Methylmalonyl-CoA mutase from Candidatus Cloacimonadota posed a problem of mixed chemistry. The site ran across helices and loops where charged side chains lay among small hydrophobic patches and accessible backbone groups, so a binder had to cover the nonpolar surface while satisfying its polar neighbours. The binder here was a helical miniprotein of 84 residues.

Target sequence: MKQVEELRAQISQNAPKIMFLNIGTVAEYKARADFSSGFFQMAGYQVMGDMAFNTVQEAIMAAKDSGADAFCICSTDAKYEEIVAPLCKDLNPSILILAGYPADKVEEYKALGIDVFIHIRANAYDTLKDLARKLEVIQ

Starting binder: SLAAALQQLPIDDPRNMRIFAKKSEDRLKAAAKLWNNTSSPEKKKKYGEAFETALKRVPEGFEQIKKDYKDKVIREIEEYARNN

Structure prediction before any mutation:
Amino acid sequence: MKQVEELRAQISQNAPKIMFLNIGTVAEYKARADFSSGFFQMAGYQVMGDMAFNTVQEAIMAAKDSGADAFCICSTDAKYEEIVAPLCKDLNPSILILAGYPADKVEEYKALGIDVFIHIRANAYDTLKDLARKLEVIQ
Amino acid sequence: SLAAALQQLPIDDPRNMRIFAKKSEDRLKAAAKLWNNTSSPEKKKKYGEAFETALKRVPEGFEQIKKDYKDKVIREIEEYARNN
Repeated sequence: MKQVEELRAQISQNAPKIMFLNIGTVAEYKARADFSSGFFQMAGYQVMGDMAFNTVQEAIMAAKDSGADAFCICSTDAKYEEIVAPLCKDLNPSILILAGYPADKVEEYKALGIDVFIHIRANAYDTLKDLARKLEVIQ
Repeated sequence: SLAAALQQLPIDDPRNMRIFAKKSEDRLKAAAKLWNNTSSPEKKKKYGEAFETALKRVPEGFEQIKKDYKDKVIREIEEYARNN
């Protein structure tokens, strides 16, 4: 908690904007979106909107028009097998965050272009600091 | 493709250039790690292709990153393919 408060102070004047790419039904994305939003806001990141998209193409179009600094993908592990690759391709080289930790796919998703994973077992300070460094808002 | 994505980026912004260079390098490391961490010929082929795809997606203007990883890792991938 103290470490996260220090991180919040470090980024407060240049807080990155995170846009959610919620894909699928509310049941498929909402728990992960709510958890991830709390995670980001703990360190003072700005959360942009709470829109859901029916297709990857709609999400990509919205992402490119958003002005966000990074994108957080929220859906089920099963859907990730279909949507991660095209999102990484068409949003390259944007910083991409995946809500969840599908252990058998993590290394493949990193190689596709997923930069950060947010999940219940993640160390909050380490993860949020790593993201801030990747976004060049801290050293 | 990569060229289309790059045309929408402010490549003269030093902060964005640093972000994209670090991401490109991290993706290449992840793909090389996948290749190195398997002895399956089928997975070696799959992950070698994943590395080549990651290399192609390094943004234009970051040619030193491409050279560094092409010389070190591609040689190993090609040698494996030649021997198997």

All structures and binding effects described here were computed, and none were measured. At the start, the binder's first helix ran from the target's L135 and E136, past the loop containing P93, to the helix bearing E107 through L112. Its second helix added contacts around the target's E108 and P93. Each step was made on the working design, the best so far, and compared with it. Mutations always refer to the binder.

The first step, R15M+Y47F, was strongly disfavored by the calculation. In the binder's first helix, R15 had hydrogen-bonded to the backbone of the target's L135 and rested against E136. In the second, Y47 had packed against and hydrogen-bonded to the target's E108. Methionine and phenylalanine kept much of the bulk but removed the polar groups, and the variant could not be placed reliably on the target. The loss could not be assigned to either mutation alone, and the starting design was retained.

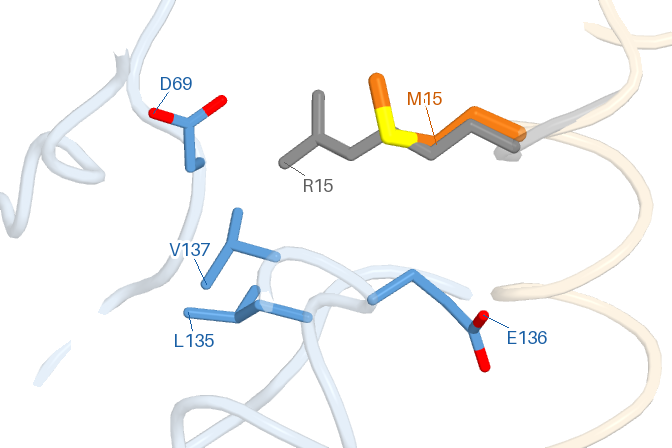
R15M near the target's D69, L135, E136 and V137, with the old side chain gray, the new one orange and target residues blue. Throughout, dashed lines are the polar contacts of just the one model drawn; the text follows the consensus of the predictions, so the two can differ.

A5E made essentially no difference to predicted binding. Neither alanine nor glutamate at this early position in the first helix made lasting contact with the target, so the added charge had no evident partner. It was not kept.

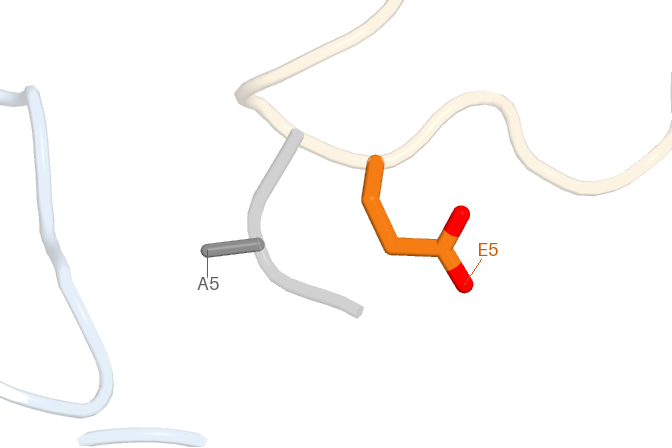
A5E, with the old binder laid onto the new pose and no target residue close enough to be drawn.

A50M was predicted to bind more tightly. Alanine in the second helix had not reached the target, whereas methionine packed against the target's E108 and L112. Its long, flexible side chain plausibly covered the leucine and the aliphatic stem of the glutamate. Elsewhere, the binder's K33 gained a salt bridge to the target's E107, while the binder's P59 came away from P93. This variant became the working design.

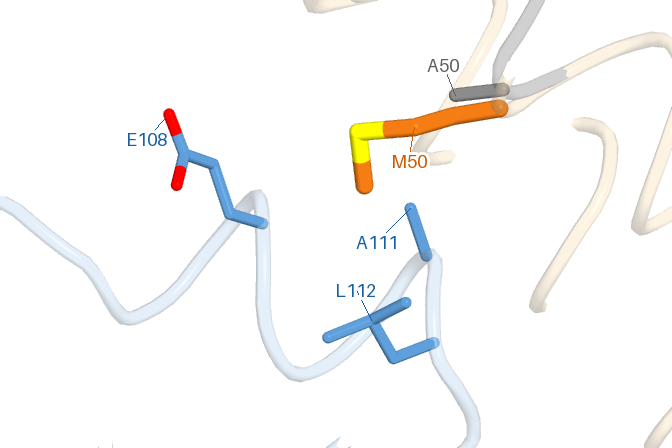
A50M with the target's E108, A111 and L112.

With E76K, predicted binding stayed about level. This position in the second helix had no sustained target contact with either charge. The binder's R27 exchanged a hydrogen bond to the target's N92 for bonds to the backbone of A111 and L112, to no net advantage, and E76 stayed.

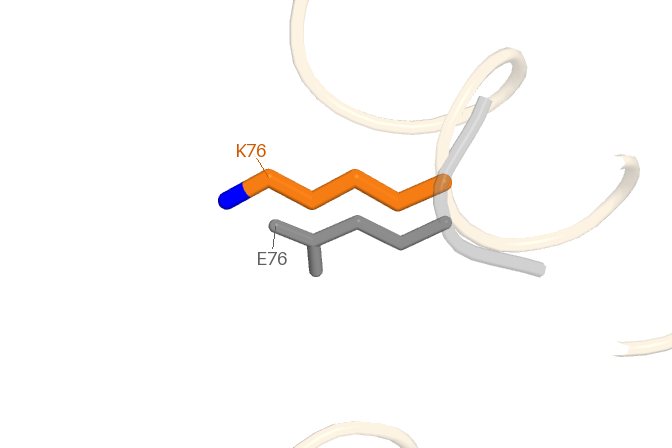
E76K, with no target residue close enough to be drawn.

A31Y brought a large predicted loss. The alanine, in the first helix, had only grazed the target's A111, and with tyrosine no dependable binding pose emerged. The likeliest reading was that the two helices lay too close here to admit an aromatic ring. The mutation was discarded.

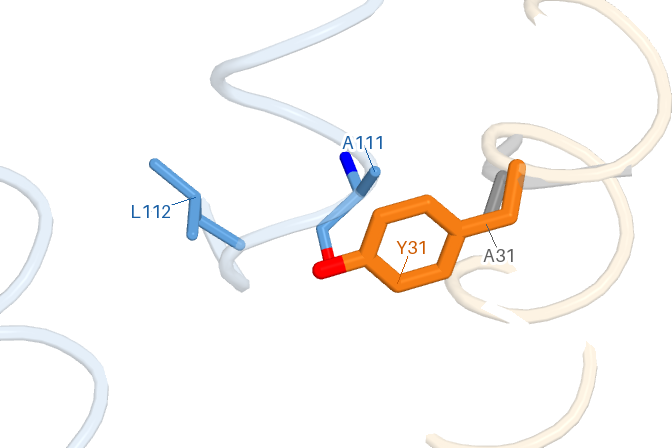
A31Y beside the target's A111 and L112.

K23L+K33I was predicted to bind far more weakly. The binder's K23 had lain along the target's P93 and S94, donated hydrogen bonds to the backbone of S94 and G113, and formed a salt bridge with D115. Farther along the first helix, K33 had paired with the target's E107. Neither hydrocarbon replacement could supply those polar interactions, and the complex lost any well-defined arrangement. This step did not separate the two effects, and both lysines were kept.

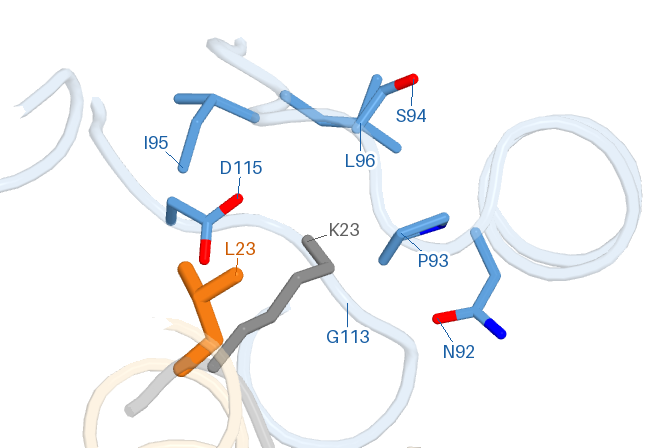
K23L among the target's N92, P93, S94, I95, L96, G113 and D115.

K46Y was neither favored nor disfavored by the calculation. The lysine, in the second helix, had formed a salt bridge with the target's E108 but also sat near the like charge of the target's K105. Tyrosine packed against E108 and hydrogen-bonded to it instead. Trading an attraction and a repulsion for a neutral contact may have come out even, and the working design was unchanged.

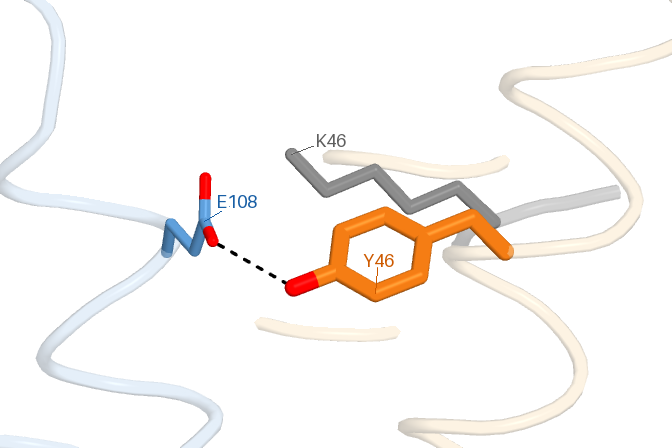
K46Y next to the target's E108.

A30I+L34Y was heavily disfavored by the calculation. In the first helix, isoleucine touched the target's K110 and A111 just as alanine had. L34 had packed against the target's E107 and E108, but tyrosine kept only E107. The binder shifted, its R27 lost packing against A111, and its R15 gave up the L135 backbone while gaining a salt bridge to the target's D69. Added bulk may have displaced the helix, though either mutation could have been responsible. Neither was carried forward.

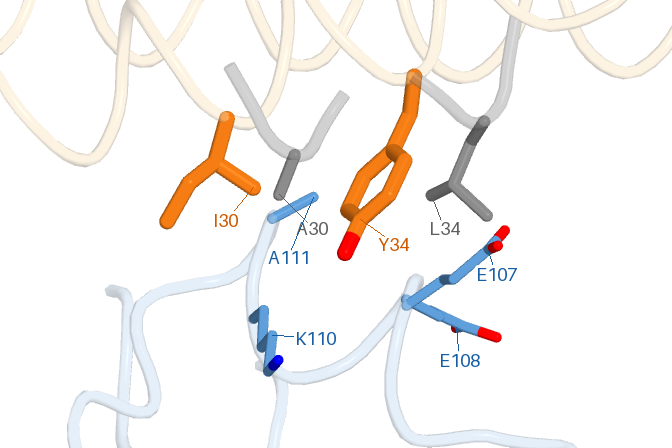
L34Y and A30I facing the target's E107, E108, K110 and A111.

For R27E+K33F, the predicted loss was large. The binder's R27 had stretched across the target's A111, L112 and G113 and hydrogen-bonded to N92, while K33 had paired with E107. Glutamate placed a shorter, negative side chain near the carbonyl oxygens at the end of a target helix, a setting generally better suited to a cation, and phenylalanine could form no salt bridge. No credible pose remained. The pair was dropped with the individual costs unresolved.

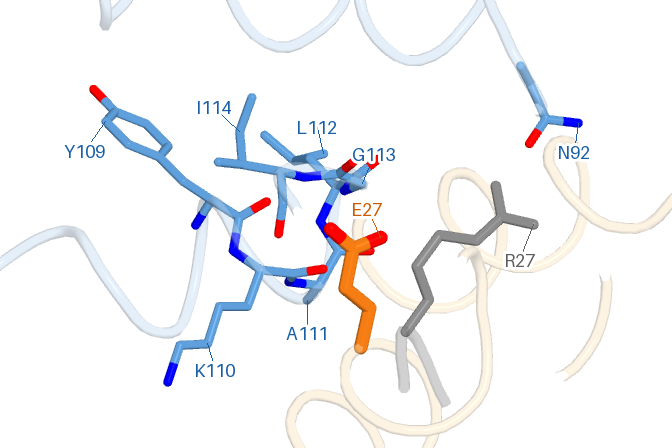
R27E, with the variant laid onto the earlier design's pose, near the target's N92 and Y109 through I114.

K23I on its own was predicted to bind much more weakly. Like leucine, isoleucine could neither donate hydrogen bonds to the backbone of the target's S94 and G113 nor pair with D115, and again the binder had no reliable placement. Replacing this lysine was therefore enough to cause a large loss, suggesting that its ammonium group anchored the binder between the two target loops. K23 stayed.

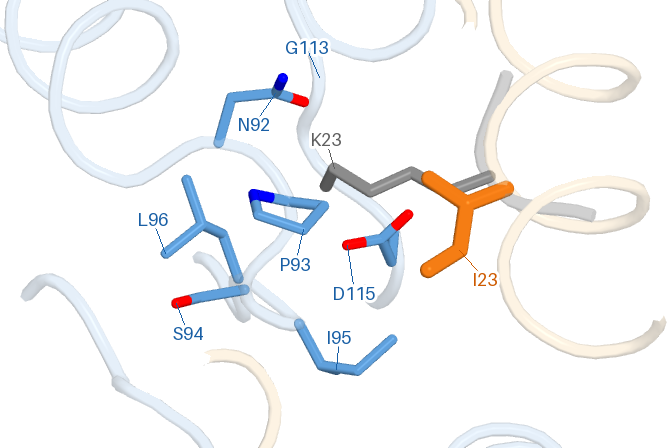
K23I with the target's N92 through L96, G113 and D115.

K46N left predicted binding much as it was. The shorter asparagine made no lasting target contact, giving up both the salt bridge to E108 and the proximity to K105. Together with the tyrosine result, this suggested that binder position 46 contributed little overall. The mutation was not adopted.

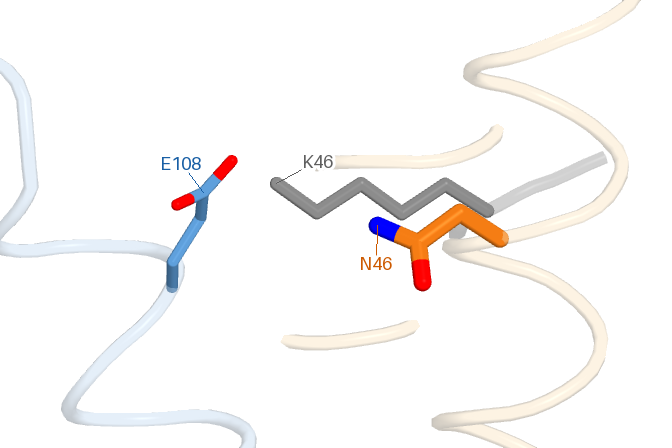
K46N near the target's E108.

A30L gave a large predicted loss. Leucine still touched the target's K110 and A111, but the binder's R27 lost its packing against L112, K33 lost its packing against E107, and R15 again traded the L135 backbone for D69. The resemblance to the variant carrying A30I suggested that a larger side chain here disturbed the seating of the whole first helix. Alanine was retained.

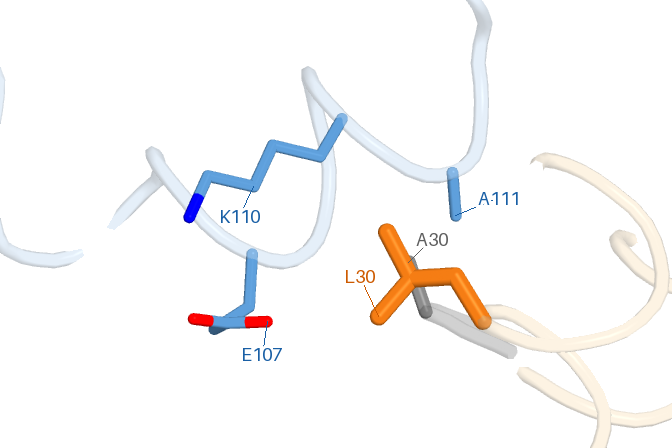
A30L against the target's E107, K110 and A111.

S39D+R57Q was favored by the calculation. Position 39, in the loop between the binder's helices, had no persistent target contact before or after. In the second helix, R57 had lain against the target's K89, whereas glutamine only brushed N92. The binder's M50 also gained packing against the target's A111, and R27 swapped its hydrogen bond to N92 for one to the A111 backbone. Removing a positive charge beside a lysine may have helped, but neither mutation was tried alone. Both entered the working design.

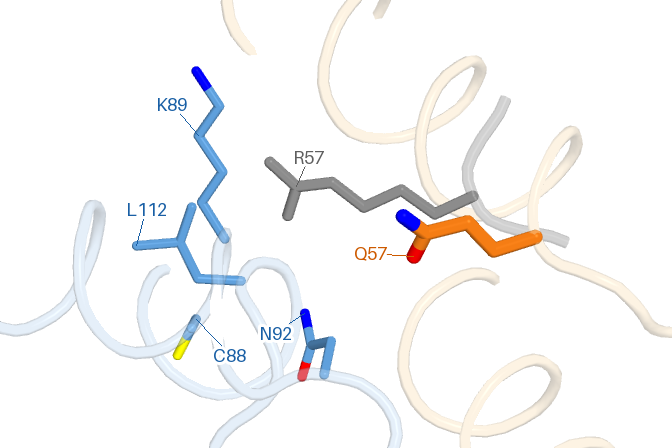
R57Q near the target's C88, K89, N92 and L112.

R27Y was predicted to bind more weakly. Arginine had hydrogen-bonded to the backbone of the target's A111 and packed across A111, L112 and G113. Tyrosine lay against N92 and G113 without that bond, and the binder moved. As with the variant carrying R27E, the result fitted a preference for a long, positive hydrogen-bond donor at this helix end. R27 was kept.

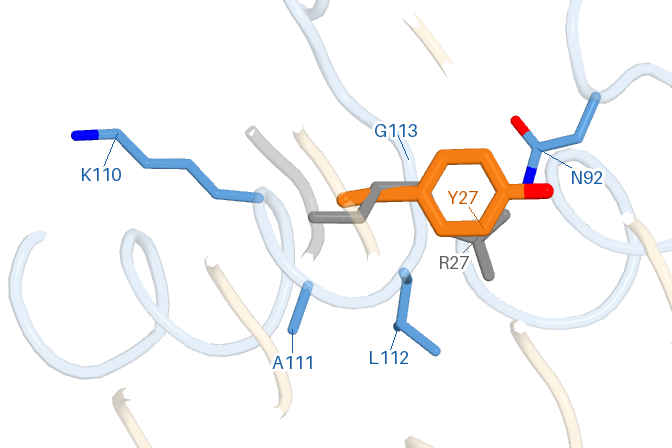
R27Y with the target's N92, K110, A111, L112 and G113.

Y47M produced no appreciable predicted change. Tyrosine had packed against the target's E108, and methionine made no stable contact, while several contacts rearranged elsewhere. The ring and its hydroxyl thus appeared dispensable in this background. That cast suspicion on R15M for the loss in the first step, without establishing it. The working design kept Y47.

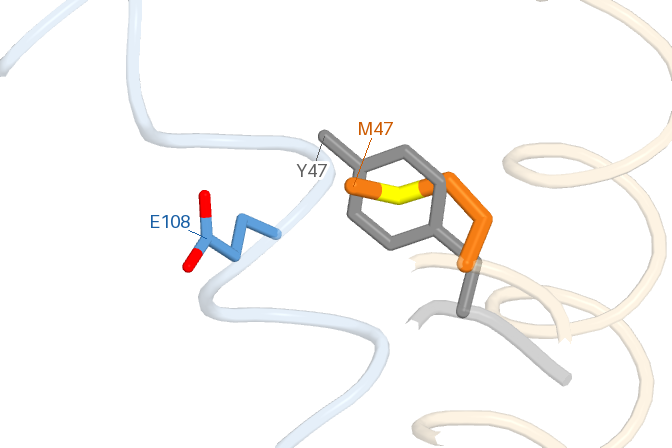
Y47M near the target's E108.

D13F gave a predicted gain. Neither aspartate nor phenylalanine at this position in the first helix held a contact with the target, so direct interactions did not explain the result. Elsewhere, the binder's F20 gained packing against the target's N92, K23 moved its packing from P93 to I95, and R27 added a hydrogen bond to the L112 backbone. The mutation was kept.

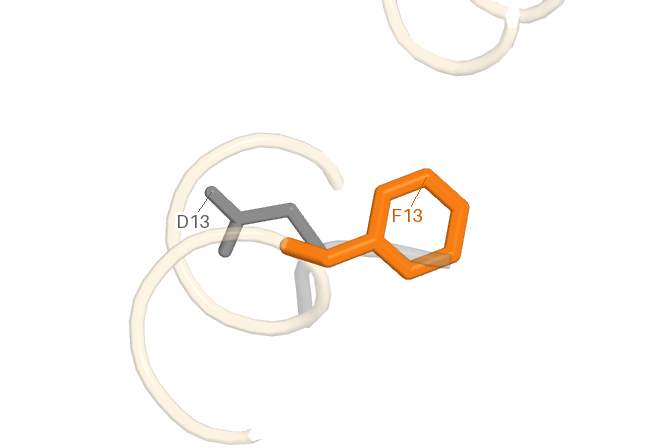
D13F, with no target residue close enough to be drawn.

The best design overall carried D13F+S39D+A50M+R57Q. It had a confidently modelled interface and was predicted to bind far more tightly than the starting binder.

Final binder: SLAAALQQLPIDFPRNMRIFAKKSEDRLKAAAKLWNNTDSPEKKKKYGEMFETALKQVPEGFEQIKKDYKDKVIREIEEYARNN

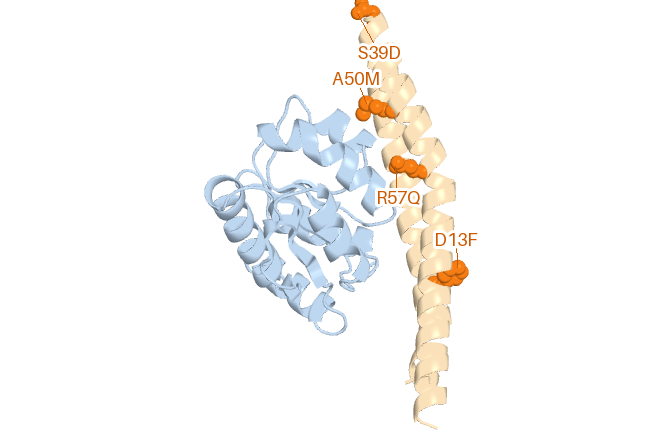
The whole final complex, with the target pale blue, the binder pale orange and the side chains that differ from the start as orange spheres.

For this target, the predictions favored long, positive side chains at binder positions 23 and 27: lysine to reach D115 and the backbone of S94 and G113, and arginine to meet the carbonyls of A111 and L112. They favored alanine at 30 and 31, close against the target helix, and methionine at 50 to cover the target's E108, A111 and L112. The binder's R15 and R18 met the target's E136, while I19, F20 and L34 supplied nonpolar packing, although none of these was changed on its own. Binder positions 46 and 47 tolerated the single replacements tried. F13 was favored for reasons the contacts left unclear, and D39 and Q57 only as a pair. What the predictions argued against was an aliphatic residue at 23, tyrosine or probably an acid at 27, and added bulk at 30 or 31.